The target is human putative prolyl-tRNA synthetase associated domain-containing protein 1.

Target sequence: MAGAELGAALEQRLGALAIHTEVVEHPEVFTVEEMMPHIQHLKGAHSKNLFLKDKKKKNYWLVTVLHDRQINLNELAKQLGVGSGNLRFADETAMLEKLKVGQGCATPLALFCDGGDVKFVLDSAFLEGGHEKVYFHPMTNAATMGLSPEDFLTFVKMTGHDPIILNFD

Starting nanobody, numbered sequentially along the chain: EVQLVESGGGLVQPGRSLTLSCAASGFTVSTSYMGWYRQAPGKQRELVAAIYRGYIYYADSVKGRFTISRDNAKNSIYLQMNSLRPEDTALYYCARNRNFSSDDDRVWGQGTQVTVSS

The two are predicted to dock like this:
Amino acid sequence: MAGAELGAALEQRLGALAIHTEVVEHPEVFTVEEMMPHIQHLKGAHSKNLFLKDKKKKNYWLVTVLHDRQINLNELAKQLGVGSGNLRFADETAMLEKLKVGQGCATPLALFCDGGDVKFVLDSAFLEGGHEKVYFHPMTNAATMGLSPEDFLTFVKMTGHDPIILNFD
Amino acid sequence: EVQLVESGGGLVQPGRSLTLSCAASGFTVSTSYMGWYRQAPGKQRELVAAIYRGYIYYADSVKGRFTISRDNAKNSIYLQMNSLRPEDTALYYCARNRNFSSDDDRVWGQGTQVTVSS
Repeated sequence: MAGAELGAALEQRLGALAIHTEVVEHPEVFTVEEMMPHIQHLKGAHSKNLFLKDKKKKNYWLVTVLHDRQINLNELAKQLGVGSGNLRFADETAMLEKLKVGQGCATPLALFCDGGDVKFVLDSAFLEGGHEKVYFHPMTNAATMGLSPEDFLTFVKMTGHDPIILNFD
Repeated sequence: EVQLVESGGGLVQPGRSLTLSCAASGFTVSTSYMGWYRQAPGKQRELVAAIYRGYIYYADSVKGRFTISRDNAKNSIYLQMNSLRPEDTALYYCARNRNFSSDDDRVWGQGTQVTVSS
């Protein structure tokens, strides 16, 4: 599915849920360093997204954290009940298969594409930080979408995912 | 084992040129997001230029003066630095990103010093 078609599918699902969003277009960005100059003026919580796999199983994890978090995979594995050393970054082929997005486009907004193989972990700061808006790529790395934390959580649950809420402080 | 080895740094006068090289092993540069970063004394590391397949990025401070390139046969990337200025003085690093939305899967070289001074 082409990126424009995925973006339209996302907008349709958000519209069906009556979720208000704000979209900022910017040049294509592949890293947090490229992204932040374009969006840092937007008040709210900005994210980065780790697409991970369990070395021993065919389960995948999408981990969404504040953009400036430092993540230790071995410590995260312990918190998730995954054996030490078994949590690793998944490759682009797996991300395209499960979430339909490629390099630079990882986002929890892509969870509507997952048929049940991706477990979702969310940094509690998105819900507990008092933010009016949280920001993610909307199926493209040439835009950033803001929505309320409550609407975001509603969307995720409607995709059939029950987020694991972790504290990364 | 993934390794990145930078070379080509040195002391040069303002207005001169240098070419930096980064030789990679343990992975293929042609299918990887590769970046040149720099860190001036007392400052945070900043992205200078990046290459990923057909995509090329330059920071505004270096556009028109720096050129990133890739040699797939040598599994290497380069940074051609023209019209060097004293503010380009920094330790320059080559890096590979694998998870593009996260800086947590980045591999760094040891760095090569560039000093631009009269």

Every structure and binding outcome here comes from computation, not experiment.

## Step 1: N99V and D104F

Hypothetically, would N99V with D104F in CDR3 make the nanobody worse or better at binding the target?

Prediction: Far worse. Binder N99 has no stable contact, but D104 forms a salt bridge with target K48, touches target I71 and hydrogen-bonds to its backbone. Phenylalanine cannot supply those polar bonds. Their loss may matter, but no reliable pose emerges and the two mutations cannot be separated.

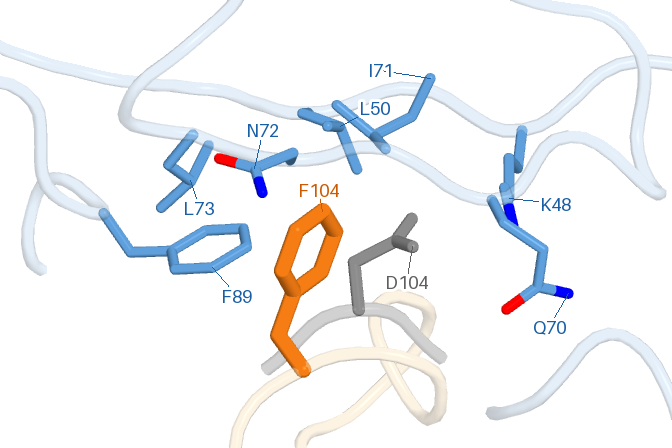
D104F near target K48, Q70 and I71, with the old side chain gray, the new one orange and target residues blue. The close-ups each come from a single predicted structure, whose polar contacts are dashed; the description keeps to bonds found in a majority of the models.

## Step 2: Y33K

Does the Y33K variant bind less or more avidly than the template, the best design so far?

Prediction: Far less avidly. In CDR1, Y33 rests against target F30, T31 and E34 and hydrogen-bonds to E34. Lysine could complement that glutamate's charge, yet the variant has no dependable binding mode, suggesting that charge cannot replace the ring and hydroxyl.

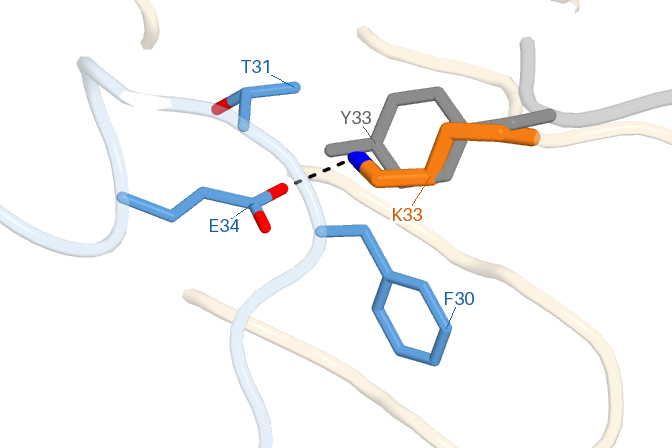
Y33K beside target F30, T31 and E34.

## Step 3: Y55I

Does the Y55I variant gain or lose affinity compared with the template?

Prediction: It loses a great deal. Y55 in CDR2 lies against target F30 and E34 and hydrogen-bonds to E34. Isoleucine has neither a flat ring nor a polar group, which may explain why the variant cannot be placed with confidence.

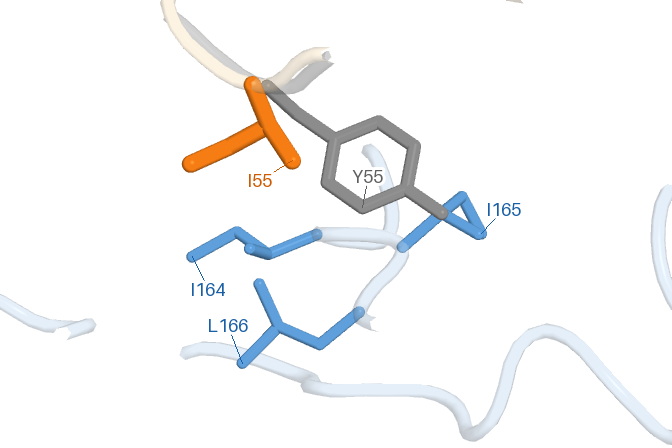
Y55I, with the old binder overlaid on the new pose, near target I164, I165 and L166.

## Step 4: F100D

Would F100D make the binder better?

Prediction: Probably not; it looks worse. F100 in CDR3 touches target Q103. Aspartate instead hydrogen-bonds to the backbone of target G104, C105 and A106, while binder Y52 and R53 reach target E92. These gains do not explain the decline; stripping water from the carboxylate may cost more than they repay.

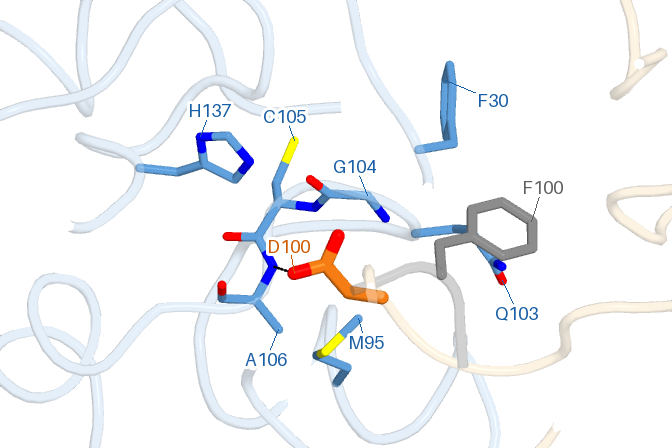
F100D beside target Q103, G104, C105 and A106.

## Step 5: F100S

Would F100S make binding worse or better?

Prediction: Probably worse. Serine keeps the contact with target Q103, touches target F30 and hydrogen-bonds to the target backbone at F30 and G104. As with aspartate, extra polar bonds from this position seem to bring no benefit.

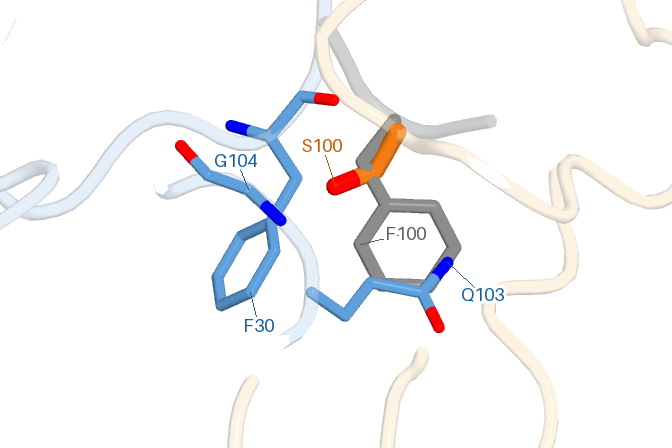
F100S beside target F30, Q103 and G104.

## Step 6: D104T

Does the D104T variant bind less or more avidly than the template?

Prediction: Probably less avidly. Threonine still touches target I71 but gives up both the hydrogen bond to its backbone and the salt bridge to target K48. A new bridge from binder R53 to target E92 apparently fails to compensate, pointing to a role for the carboxylate.

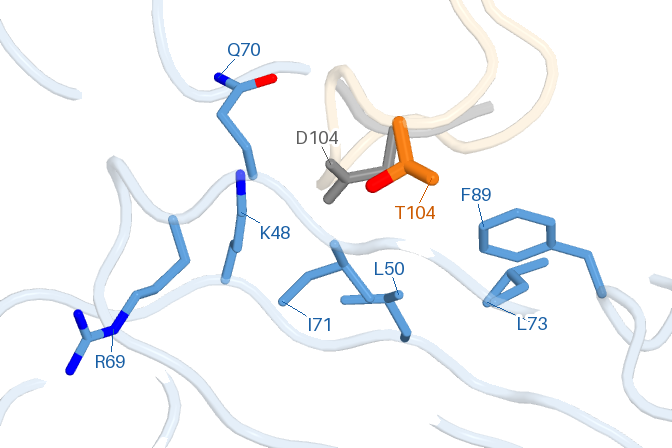
D104T near target K48, Q70 and I71.

## Step 7: F100P

Does the F100P variant gain or lose affinity?

Prediction: It gains a great deal, and becomes the template. Proline touches target Q103, as phenylalanine does. Binder S101 adds hydrogen bonds to target Q103 and the G104 backbone, and binder R53 pairs with target E92, while binder D105 leaves target F89. That salt bridge also appears in losing variants, so it is unlikely to be the whole explanation. Proline's restricted backbone may hold CDR3 in a suitable shape.

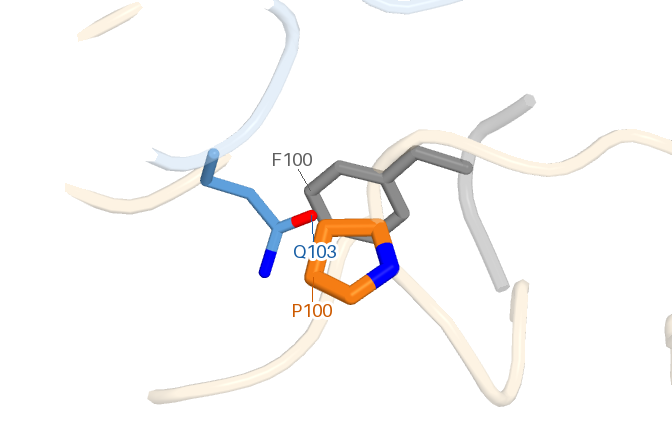
F100P beside target Q103, with the old binder overlaid on the new pose.

## Step 8: Y57R

Would Y57R improve the binder?

Prediction: Probably not; it looks far worse. Y57 in CDR2 leans on target E34. Arginine offers an opposite charge but yields no trustworthy pose. As at binder position 33, this acidic patch seems to prefer a ring to a flexible, positive side chain.

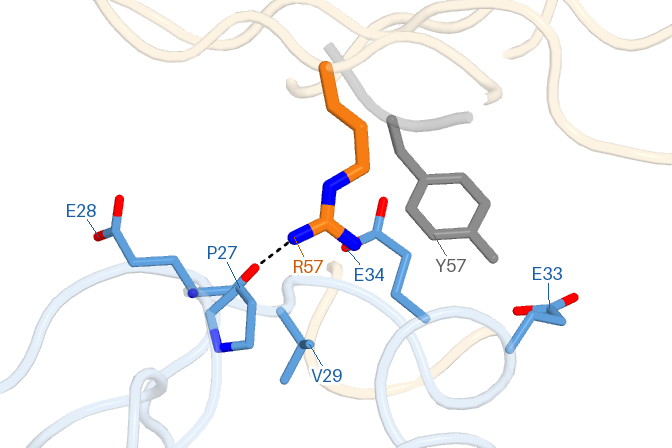
Y57R near target E28, E33 and E34.

## Step 9: Y55A

Hypothetically, would Y55A weaken or strengthen binding?

Prediction: Weaken it greatly. Alanine only grazes target F30 and loses tyrosine's packing and hydrogen bond with target E34. Binder S101 also loses its hydrogen bonds to the target. A methyl group seems too small to cover this patch.

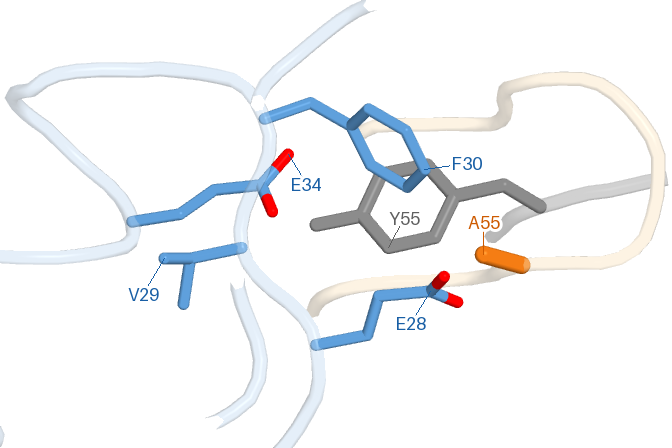
Y55A near target F30 and E34.

## Step 10: D103P

Does the D103P variant bind less or more avidly than the template?

Prediction: Far less avidly. D103 in CDR3 forms a salt bridge with target K48, though it also sits near the like charge of target E33. Proline removes the charge and constrains the loop, and either could account for the lack of a convincing pose.

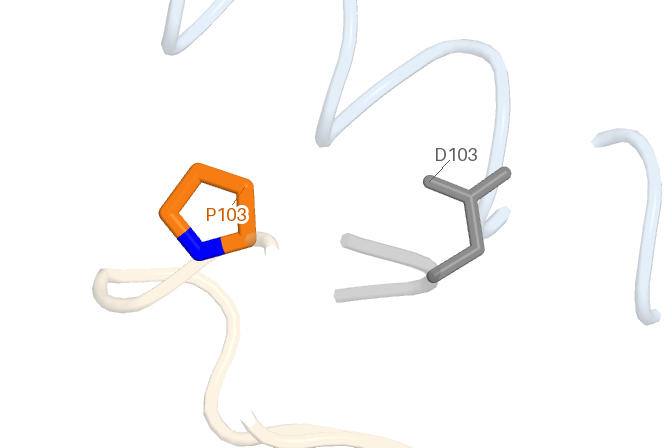
D103P, with the old binder overlaid on the new pose and no target residue close enough to draw.

## Step 11: D103Y

Does the D103Y variant gain or lose affinity?

Prediction: It loses much affinity. Tyrosine settles against target V32 and E33, removing the repulsion but also the bridge to target K48. Binder P100 and S101 lose contacts with target Q103. Together with the proline result, this suggests the salt bridge outweighs the nearby like charge.

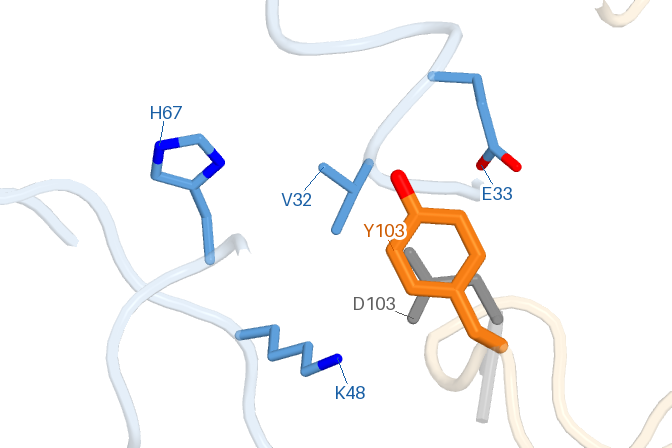
D103Y beside target V32, E33 and K48.

## Step 12: S101E and S102G

Would S101E with S102G make the binder better?

Prediction: Probably not; it looks far worse. In the template's CDR3, S101 hydrogen-bonds to target Q103 and the G104 backbone, and S102 touches target F89. The variant finds no reliable placement. Glutamate may be too long here, but neither mutation is tested alone.

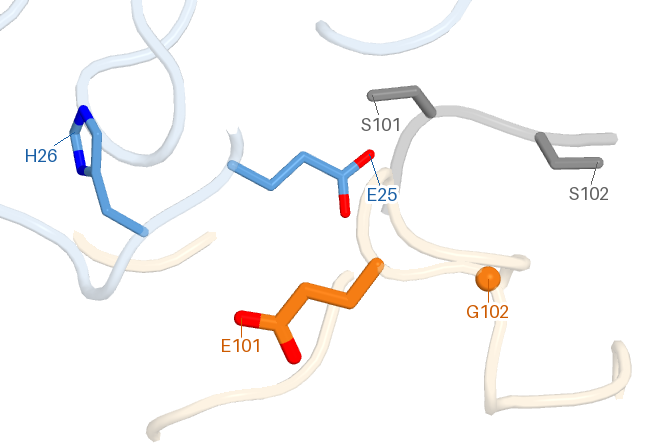
S101E and S102G, with the old binder overlaid on the new pose, near target E25 and H26.

## Step 13: Y55H and S102G

Would Y55H with S102G make binding worse or better?

Prediction: Better, and both mutations enter the template. Histidine preserves tyrosine's packing against target F30 and E34 and its hydrogen bond to E34, consistent with a need for a polar ring. Binder G102 only brushes target F89. Binder Y33 gains a hydrogen bond to target T31, while binder S101 loses one to target Q103. Neither mutation can take sole credit, though the tolerance of glycine casts suspicion on S101E in step 12.

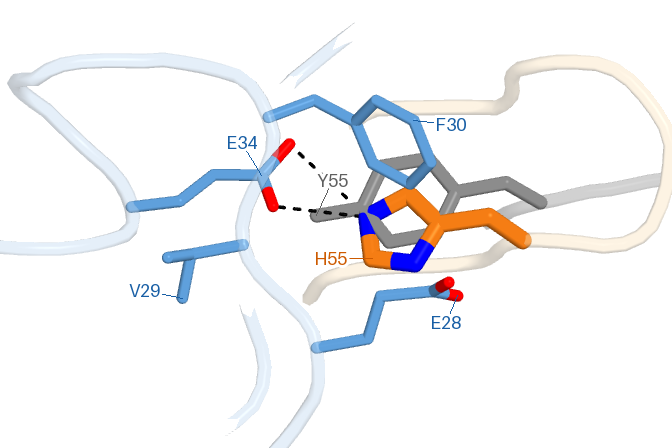
Y55H near target F30 and E34.

## Step 14: N99G and S101D

Does the variant with N99G and S101D bind less or more avidly than the template?

Prediction: Less avidly. Binder N99 now rests on target F89, which glycine scarcely reaches. Binder D101 replaces serine's faint contacts with packing against target K48 and hydrogen bonds to the target backbone at V32 and N49. Binder P100 gains contacts, but R53 loses its bridge to target E92. The loop may rearrange unfavorably, through either mutation.

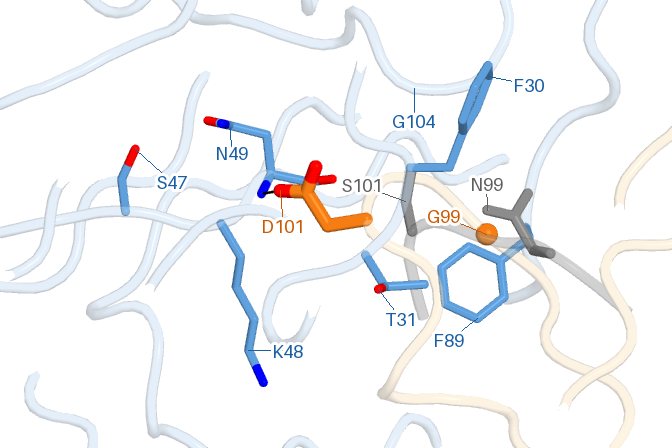
S101D and N99G near target K48, N49 and F89.

## Step 15: G54D

Does the G54D variant gain or lose affinity?

Prediction: It gains slightly, and G54D joins the template. Neither glycine nor aspartate at this CDR2 position makes a lasting contact with the target, so contacts do not explain the gain.

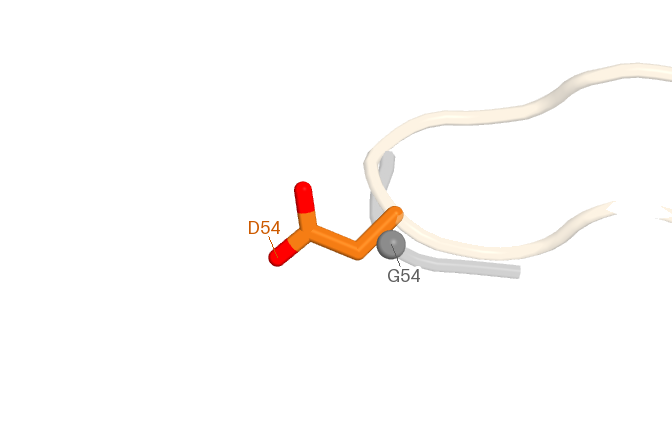
G54D, with no target residue close enough to draw.

## Step 16: N97D and P100D

Would N97D with P100D improve the binder?

Prediction: Probably not; it looks worse. CDR3 position 97 only skims the target before and after. Binder P100 lies against target F30, whereas D100 hydrogen-bonds to the backbone of target G104, C105 and A106, echoing step 4. Binder Y33 loses its hydrogen bond to target T31. Losing proline's rigidity is a plausible cause, though N97D may contribute.

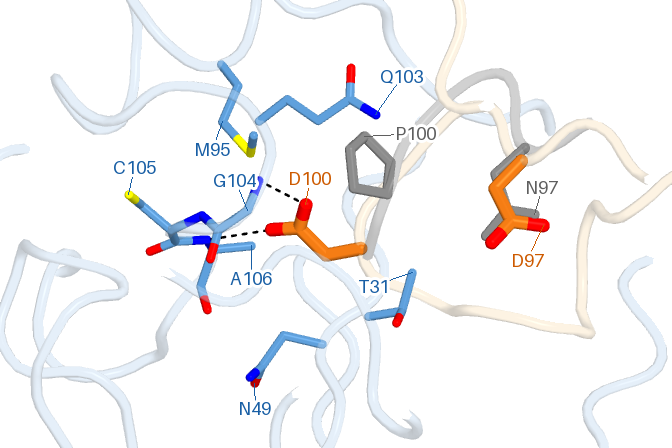
P100D and N97D, with the old binder overlaid on the new pose, near target T31, Q103, G104 and A106.

## Step 17: S101D

Hypothetically, would S101D alone make binding worse or better?

Prediction: Neither; binding is about the same, and the template is kept. Binder S101 makes only glancing contacts, while aspartate touches target G104 and hydrogen-bonds to its backbone without evident benefit. This suggests that N99G, or the combination, causes the loss in step 14, although the template has since gained G54D.

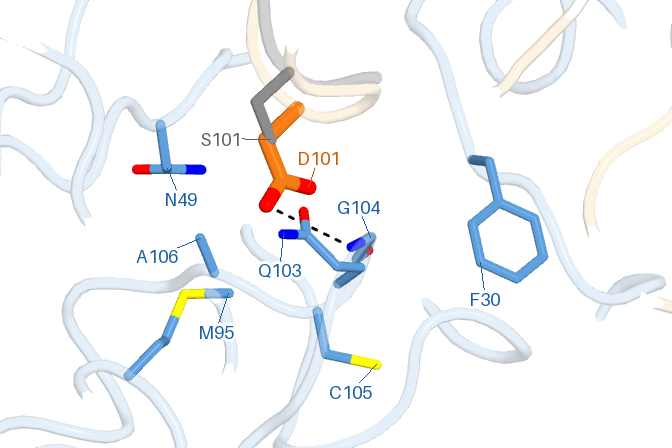
S101D near target Q103, G104 and C105.

## The resulting design

The best design carries G54D, Y55H, F100P and S102G, and is predicted to bind far better than the starting nanobody, with a confidently modelled interface.

Final sequence: EVQLVESGGGLVQPGRSLTLSCAASGFTVSTSYMGWYRQAPGKQRELVAAIYRDHIYYADSVKGRFTISRDNAKNSIYLQMNSLRPEDTALYYCARNRNPSGDDDRVWGQGTQVTVSS

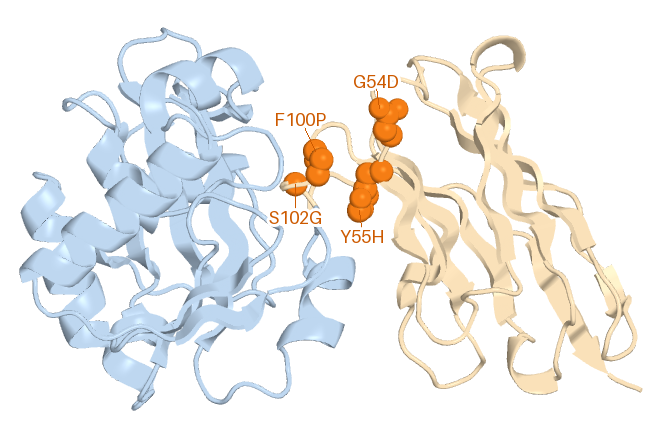
The whole final complex, with the target pale blue, the binder pale orange and side chains that differ from the start as orange spheres.

## What this target wants

The predictions favor rings around target F30 and E34: tyrosine at binder positions 33 and 57, and a hydrogen-bonding ring, histidine or tyrosine, at 55. They also favor aspartates at binder 103 and 104, both paired with target K48. Binder R53 and R106 form salt bridges with target E92 and E33 respectively, though neither is tested by mutation.

In CDR3, proline at 100 gives the largest predicted gain, probably by shaping the loop. Binder position 101 accepts serine or aspartate, 102 tolerates glycine, and N99, against target F89, seems worth keeping.

The predictions argue against positive side chains at binder 33 or 57, aliphatic ones at 55, aspartate or serine at 100, and removing either carboxylate that faces target K48. Added hydrogen bonds alone are a poor guide to predicted affinity at this site.